# A nanobody against barstar

The target is barstar, the inhibitor of the ribonuclease barnase, from Zymobacter.

Target sequence: MQIPIDGQQIHSFDDFFQQCATALGDEVTWCHDLDGLHELLVTGLPKATTLVWASAATSRAALGDEQYLELVDVLENAVHVQRRFGWAGAFAYQLA

Starting nanobody, numbered sequentially along the chain: QVQLVESGGGLVQPGGSLRLSCVDSRSIIGSYTLNWYRQAPGKERELVAALFITGTGAYADSVKGRFTISRDNAKNTVYLQMRDLKPEDTAVYYCNLEGSYRGRDFPWGQGTQVTVSS

A model of the two together, with the target as the first chain:
Amino acid sequence: MQIPIDGQQIHSFDDFFQQCATALGDEVTWCHDLDGLHELLVTGLPKATTLVWASAATSRAALGDEQYLELVDVLENAVHVQRRFGWAGAFAYQLA
Amino acid sequence: QVQLVESGGGLVQPGGSLRLSCVDSRSIIGSYTLNWYRQAPGKERELVAALFITGTGAYADSVKGRFTISRDNAKNTVYLQMRDLKPEDTAVYYCNLEGSYRGRDFPWGQGTQVTVSS
């Protein structure tokens, strides 16, 4: 499945979380904060998922470097942890 | 300055149990995902268990059902309870924040040796 993120509409963490929630649907329960997102991406996804962050540079300009990098760190770490557990292909992301 | 110290390793027979401890003198364990790794001779270090900030534990398939990760915040300690130990669990065990989205480049400790004799 895919989580499409419209980077032109990302001005806060809550914007990012809401777009994730919209793509995942109501049956996927998770806490809408960075810690909840991290756990969701590592262990809570019902099937193999790719997050596609379109216009990520626009998001970076709106969020600022610090918040943008915090989100990217969550995404990168989720991929890294799954790989270390041997859960190949469960979560991936692309910055466009 | 900040250092995680592993302990609780030893020699145990197959089917035995050990509880490893990861102690943090600076009380940062509750603010990060904490990971247990192990490294057997001639092998790469592998992730064994993770304790998320939320309190949820995750485990490698090879140890699932046998190992339990937990936290005691009053003692600034994360535990790895190992049951039904097998010779293939023989390794040096390390705790680290590496793999935590907030704990990049955290220095590795000396680890604690677990030996399961067949």

Every structure and outcome here is a model's prediction, plausible but never checked by measurement.

## The CDR2 and CDR3 loops

Problem: Are I53K and T54S, in the binder's CDR2, expected to increase its affinity for the target?

Solution: Yes, an increase is expected, and this mutant becomes the current lead. I53 packed against target D35, and T54 hydrogen-bonded to target E39. Both new residues only graze D35, so the contacts do not explain the gain, though a positive lysine plausibly suits these acidic surroundings.

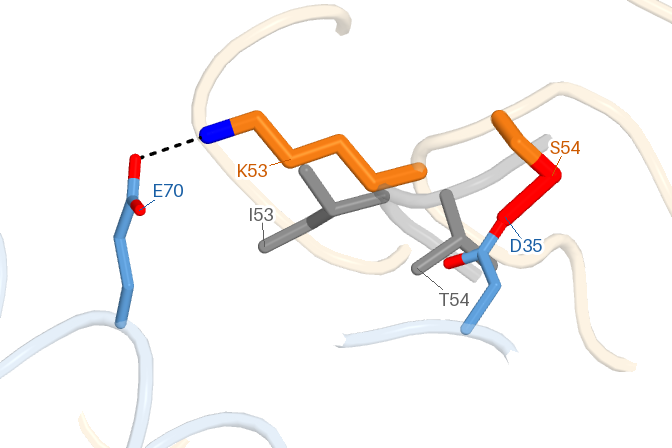
I53K and T54S near target D35 and E70, with old side chains gray, new ones orange and target residues blue. Each close-up shows one of several predicted models, with close polar atoms joined by dashes; the text follows the consensus of the predictions, so the two can differ.

Problem: Would a mutant with E98T, Y101K and R102W in CDR3 be a stronger or a weaker candidate?

Solution: Neither; it seems equivalent, so the lead stays. The binder loses E98's salt bridge to target R84, R102's to target D73, and Y101's packing around D73. In a shifted pose, W102 lies against target residues including L34, H38 and V74, while K53 pairs with target D33. These gains may offset the losses.

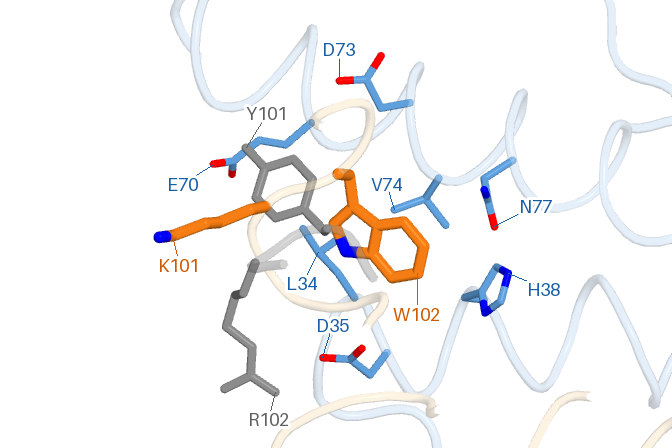
Y101K and R102W with target L34, D35, H38, D73, V74 and N77.

Problem: Does the CDR3 mutant with E98L and G99L gain or lose predicted affinity?

Solution: Neither; predicted affinity is conserved, and the lead is unchanged. The salt bridge to target R84 and G99's backbone hydrogen bonds to target N77 disappear. The pose moves, with L98 resting on target V81 and L99 brushing N77, so hydrophobic contact may compensate for the polar bonds.

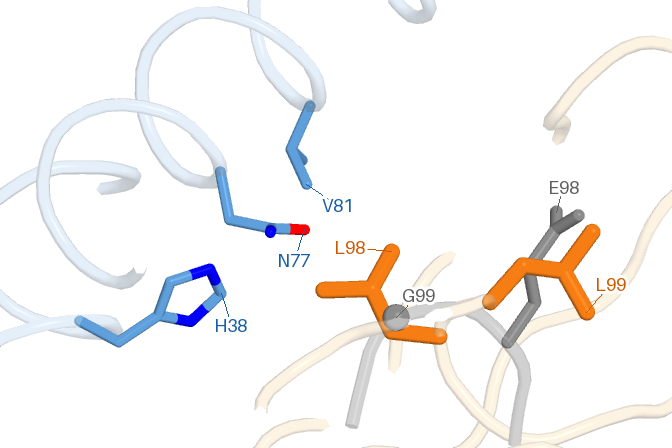
E98L and G99L with target H38, N77 and V81.

## CDR1 and the surface around target H38 and E39

Problem: Do I29L and S31A in CDR1, with T56S in CDR2, weaken the modelled interaction?

Solution: No, it is predicted to tighten, and this mutant takes over as the current lead. Binder positions 29 and 31 make no lasting target contact before or after. T56 made none in the previous lead, whereas S56 hydrogen-bonds to target E39. That hydroxyl-carboxylate pairing is a plausible contributor, although the CDR1 replacements could act indirectly.

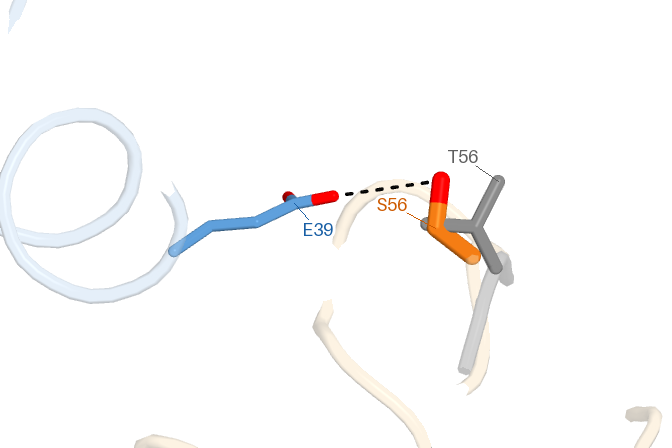
T56S beside target E39.

Problem: F52Y and K53S in CDR2, with E98Q in CDR3: keep or toss, binding-wise?

Solution: Toss; predicted binding is far worse, and the model finds no reliable pose. In the lead, F52 packs against target H38, E39, V42 and T43, while K53 and E98 form salt bridges with target D35 and R84. This mutant removes both charges and adds a hydroxyl to a well-packed ring, any of which could be costly.

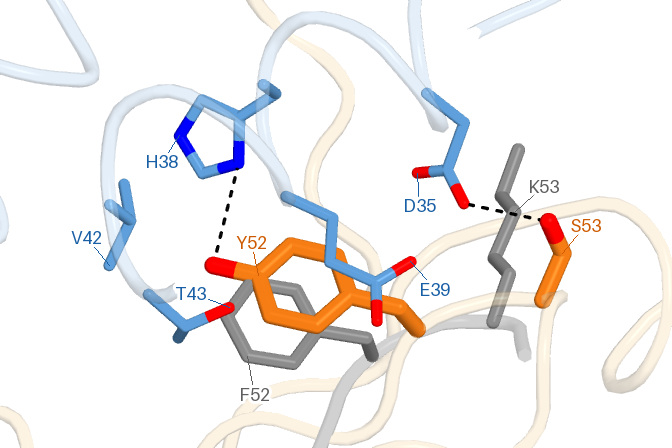
F52Y and K53S with target D35, H38, E39, V42 and T43.

Problem: Is Y32N in CDR1, with S56Y and Y59F in CDR2, expected to increase affinity?

Solution: No; a decrease is expected, so the lead stands. Y32's ring lay against target H38, V74 and N77, contacts the smaller asparagine cannot hold. Y56 gives up the hydrogen bond to target E39 and leans on target T43. F59, like Y59, skims target F85 and W87. A new salt bridge from R102 to target D35 apparently falls short of repaying the losses.

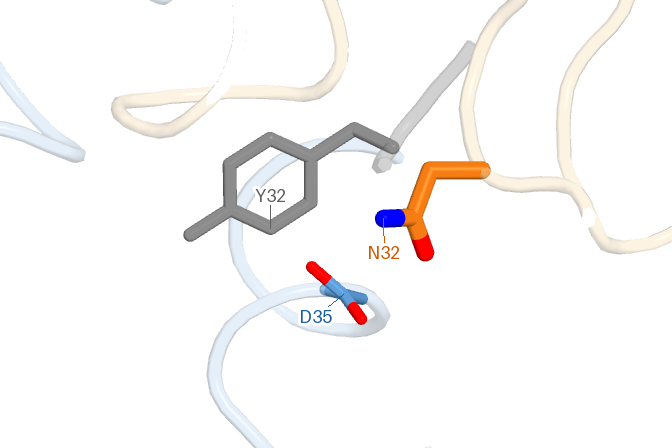
Y32N with target D35.

Problem: Would T33K in CDR1 with F52M in CDR2 make a stronger or a weaker candidate?

Solution: Much weaker, it seems, with no trustworthy pose, and it is dropped. T33 only brushed target H38, but a long, charged lysine may not fit there. Flexible methionine may also be a poor substitute for F52's flat ring against target H38 and V42.

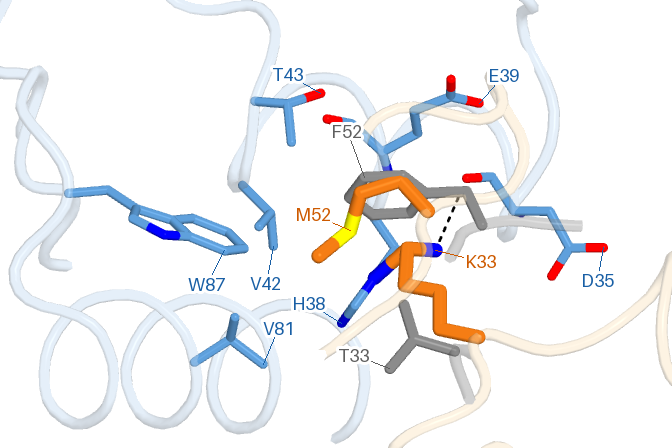
T33K and F52M with target residues including H38, E39, V42 and T43.

Problem: Does combining Y32F, Y59S and E98D, one in each CDR, gain or lose predicted affinity?

Solution: It loses a great deal of predicted affinity and is set aside. F32 fails to keep Y32's packing, and the shorter D98 loses the salt bridge to target R84, merely grazing target N77. Binder Y37 also comes off R84, and F52 off target H38. New hydrogen bonds, including one from S59's backbone to target W87, do not seem to compensate.

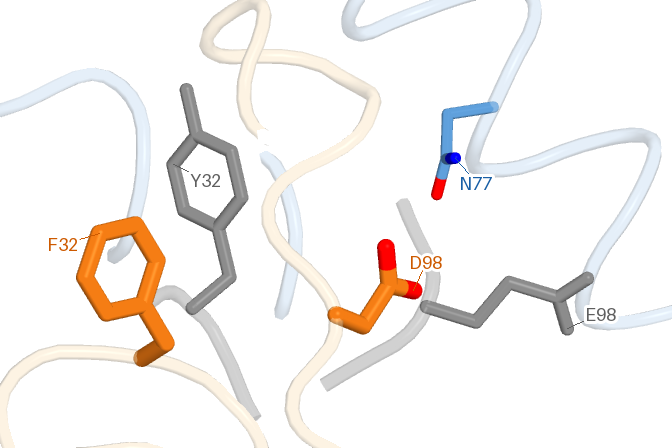
Y32F and E98D with target N77.

Problem: Do Y59V in CDR2 and G99R in CDR3 weaken the modelled interaction?

Solution: Yes, severely: no credible pose is predicted, and the lead remains. Y59 had only light contact with target F85 and W87, while G99's backbone hydrogen-bonded to target N77. Arginine may crowd that close approach, or valine may disturb CDR2.

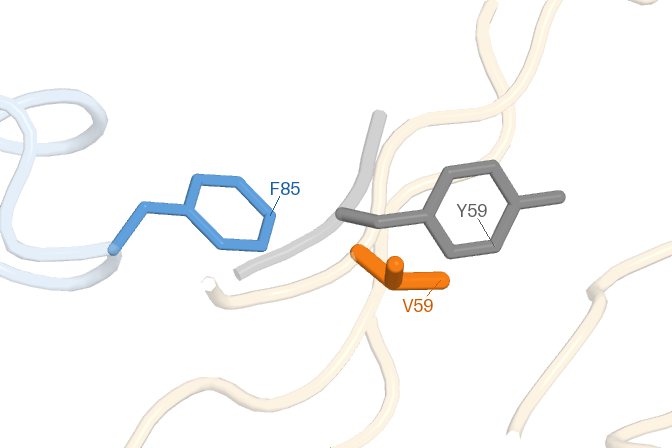
Y59V near target F85.

## The CDR2 tip and target D35

Problem: K53I with S54G, both in CDR2: keep or toss?

Solution: Toss; predicted binding falls sharply, leaving no dependable pose. In the current lead, K53 forms a salt bridge with target D35 and S54 hydrogen-bonds to target E39. Neither new side chain can do that job. The starting design did dock with I53, so its effect probably depends on the surrounding residues.

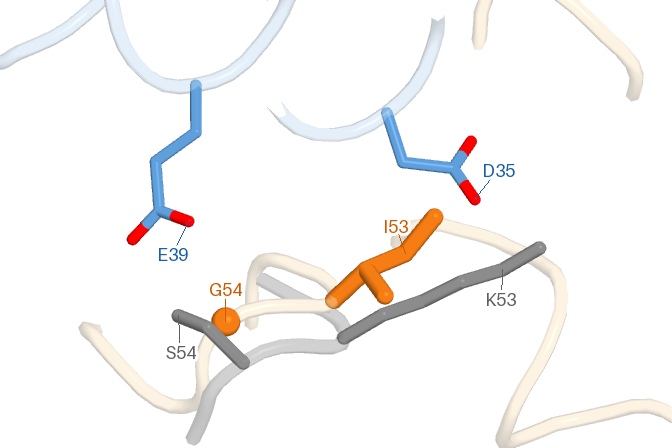
K53I and S54G with target D35 and E39.

Problem: Is K53I expected to increase affinity when paired instead with S100A in CDR3?

Solution: No; a large decrease is expected, the pose is unresolved, and the mutant is discarded. S100 hardly touched target N77, and S54 is intact this time. Suspicion therefore falls on the lost charge pairing with target D35, though S100A could affect the loop's shape.

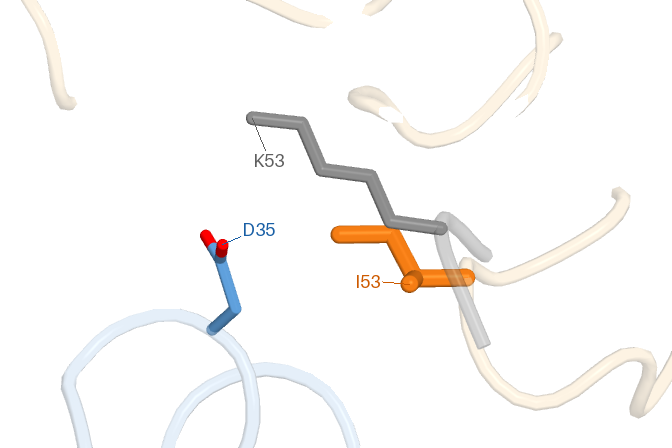
K53I beside target D35.

Problem: Would F52Y and A58L in CDR2, plus R102K in CDR3, give a stronger or a weaker candidate?

Solution: Far weaker, it seems, with no convincing pose, so nothing carries forward. A58 sat against target F85, where leucine may be too bulky, and tyrosine again puts a hydroxyl into F52's packing site. R102 had only glancing contact with target E70 and D73, and lysine preserves its charge.

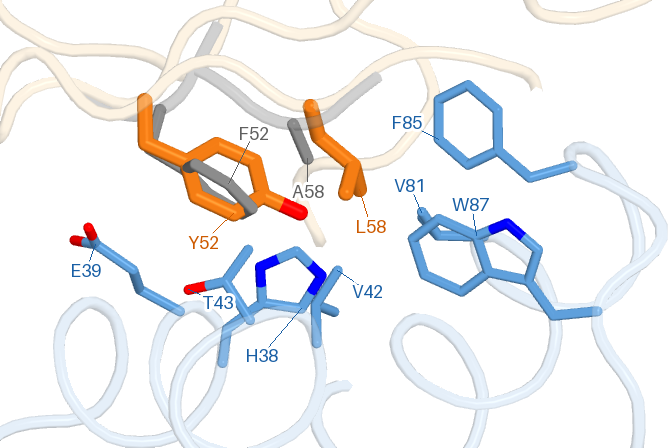
F52Y and A58L with target residues including H38, V42, F85 and W87.

Problem: Does S54N in CDR2 with R102K in CDR3 gain or lose predicted affinity?

Solution: It loses heavily in the prediction, with no settled pose, and the lead holds. Asparagine may lack the geometry for S54's hydrogen bond to target E39. Yet both mutants carrying R102K fare badly, so that arginine may matter more than its faint contacts suggest.

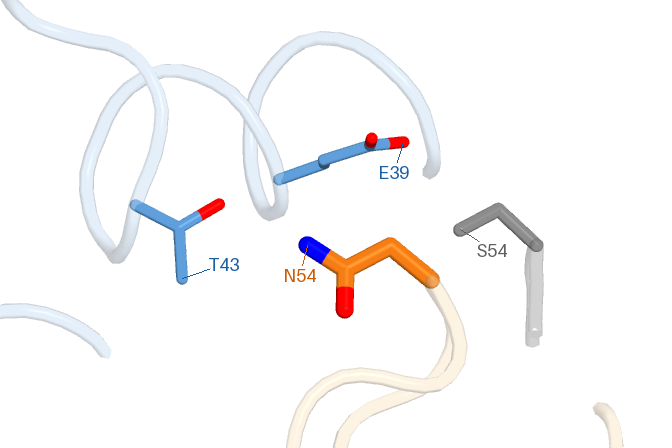
S54N with target E39 and T43.

Problem: Does K53S in CDR2, with S100G and D105G in CDR3, weaken the modelled interaction?

Solution: Yes, greatly; the model cannot place this mutant reliably, and it is rejected. Serine cannot reproduce K53's salt bridge to target D35. S100 barely reached target N77 and D105 had no lasting contact, but the added glycines could make CDR3 too flexible.

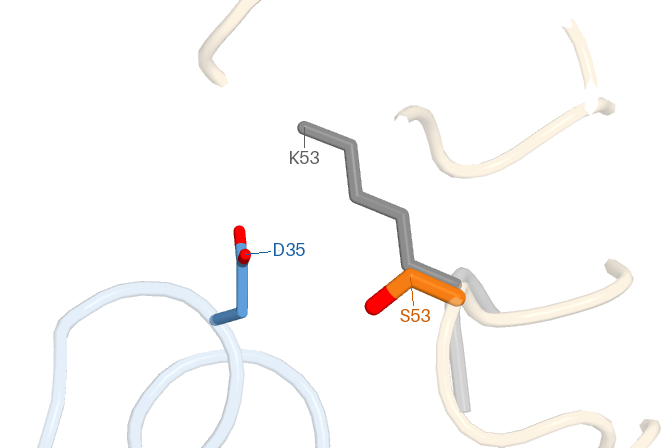
K53S beside target D35.

## The sheet facing target F85 and R84

Problem: A50W, K53R and Y59L, all in CDR2: keep or toss?

Solution: Toss; predicted binding worsens greatly. R53 keeps the salt bridge to target D35, and L59 still skims target F85 and W87. Where A50 touched only F85, W50 also reaches target H38 and V81. The contacts show no obvious loss, though so large a ring may strain the fit.

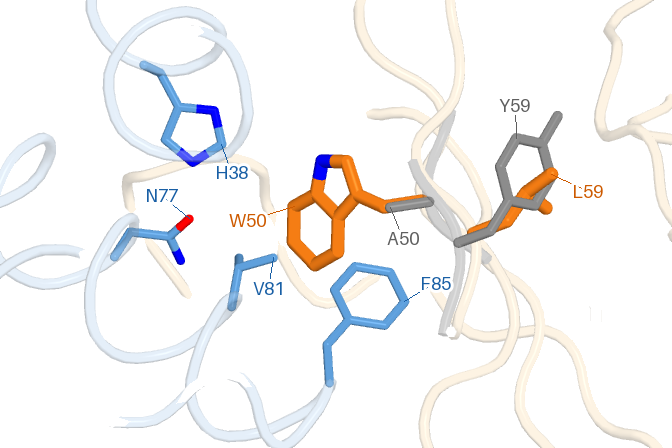
A50W and Y59L with target H38, N77, V81 and F85.

Problem: Are the CDR2 replacements F52L and A58G expected to increase affinity?

Solution: No; a steep decrease is expected, without a reliable pose, and the lead stays. Leucine offers less surface than F52 to target H38 and V42, and glycine removes the methyl group that met target F85. Both packing sites may be left underfilled.

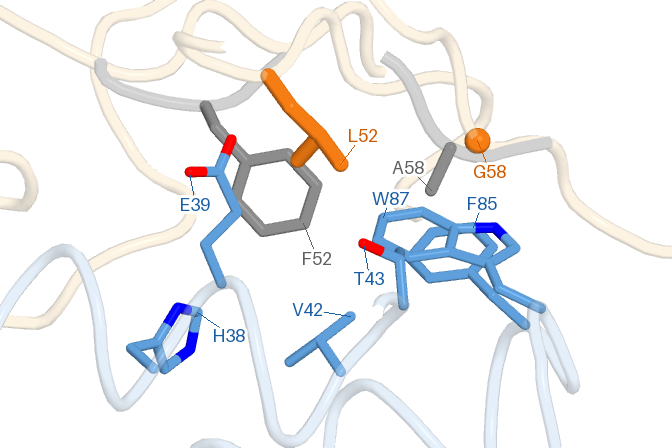
F52L and A58G with target H38, E39, V42, T43, F85 and W87.

Problem: Would S56R in CDR2, with E98L and G99L in CDR3, be a stronger or a weaker candidate?

Solution: Weaker, it seems, so it is not kept. In a shifted pose, R56 hydrogen-bonds to target T43 rather than E39. L98 packs on target V81 and L99 on target H38 and N77, but the salt bridge and Y37's packing at target R84 are gone, as is the backbone bond to N77. The leucine pair was neutral earlier, which implicates S56R, although the lead has changed since.

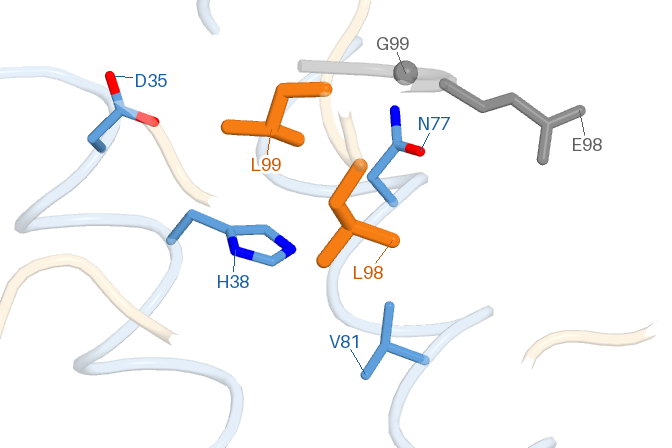
E98L and G99L with target D35, H38, N77 and V81.

Problem: Does the CDR2 mutant with K53S and Y59I gain or lose predicted affinity?

Solution: It is predicted to lose much of its affinity, yields no clear pose, and is dropped. Once more, serine gives up the salt bridge to target D35. Y59 only grazed target F85 and W87, but every mutant altering it has fared worse, so it may share the blame.

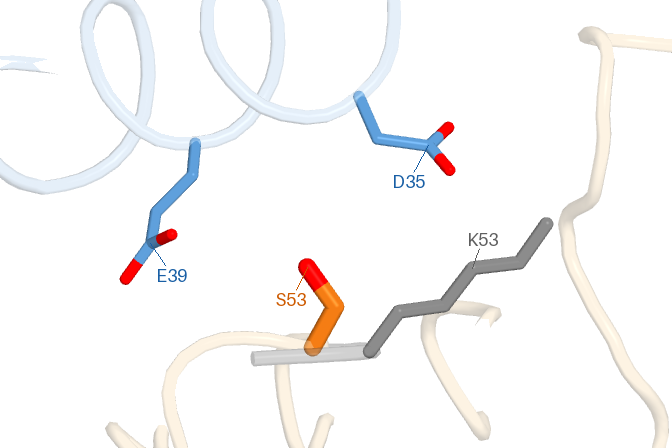
K53S with target D35 and E39.

Problem: Do T33S in CDR1 and F106S in CDR3 weaken the modelled interaction?

Solution: No, the interaction is predicted to tighten, making this mutant the current lead. T33's slight contact with target H38 disappears, and position 106 has no lasting contact either way. Elsewhere, binder Y37 gains a hydrogen bond to target R84, and E98 now packs against and hydrogen-bonds to target N77. The smaller side chains may let their neighbours settle closer.

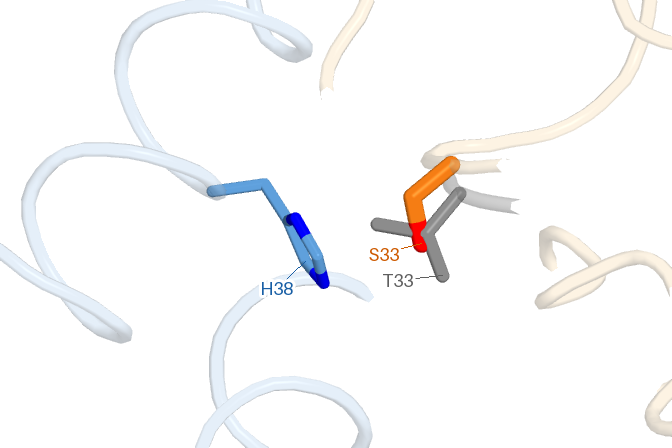
T33S near target H38.

## The interface as a whole

The best design carries I29L, S31A, T33S, I53K, T54S, T56S and F106S. It is predicted to bind far better than the start, with a confidently modelled interface.

Its sequence: QVQLVESGGGLVQPGGSLRLSCVDSRSILGAYSLNWYRQAPGKERELVAALFKSGSGAYADSVKGRFTISRDNAKNTVYLQMRDLKPEDTAVYYCNLEGSYRGRDSPWGQGTQVTVSS

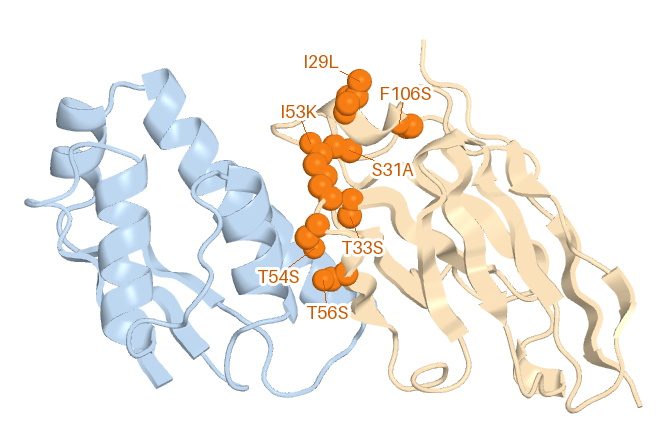
The whole final complex, with the target pale blue, the binder pale orange and side chains that differ from the start as orange spheres.

Because replacements always come in groups, each preference is an inference. At the CDR2 tip, the predictions favor a positive K53 opposite target D35, and small hydroxyls, S54 and S56, for target E39. They favor aromatic rings nearby: F52 against target H38, V42 and T43, and Y32 against target H38, V74 and N77.

Around target F85 and W87, they favor small A50, A58 and A60, with L47 and Y59 alongside. Target R84 is met by binder Y37 and the long, acidic E98, target N77 by E98 and G99's backbone, and target E70 and D73 by Y101. CDR3 tolerates some alternatives, though none is predicted to improve on these contacts.

The predictions argue against removing the charge at binder position 53, replacing F52 or Y32, and adding bulk at 33, 50, 56 or 58. They favor a close, chemically matched fit, which smaller side chains at 33 and 106 may help even without touching the target.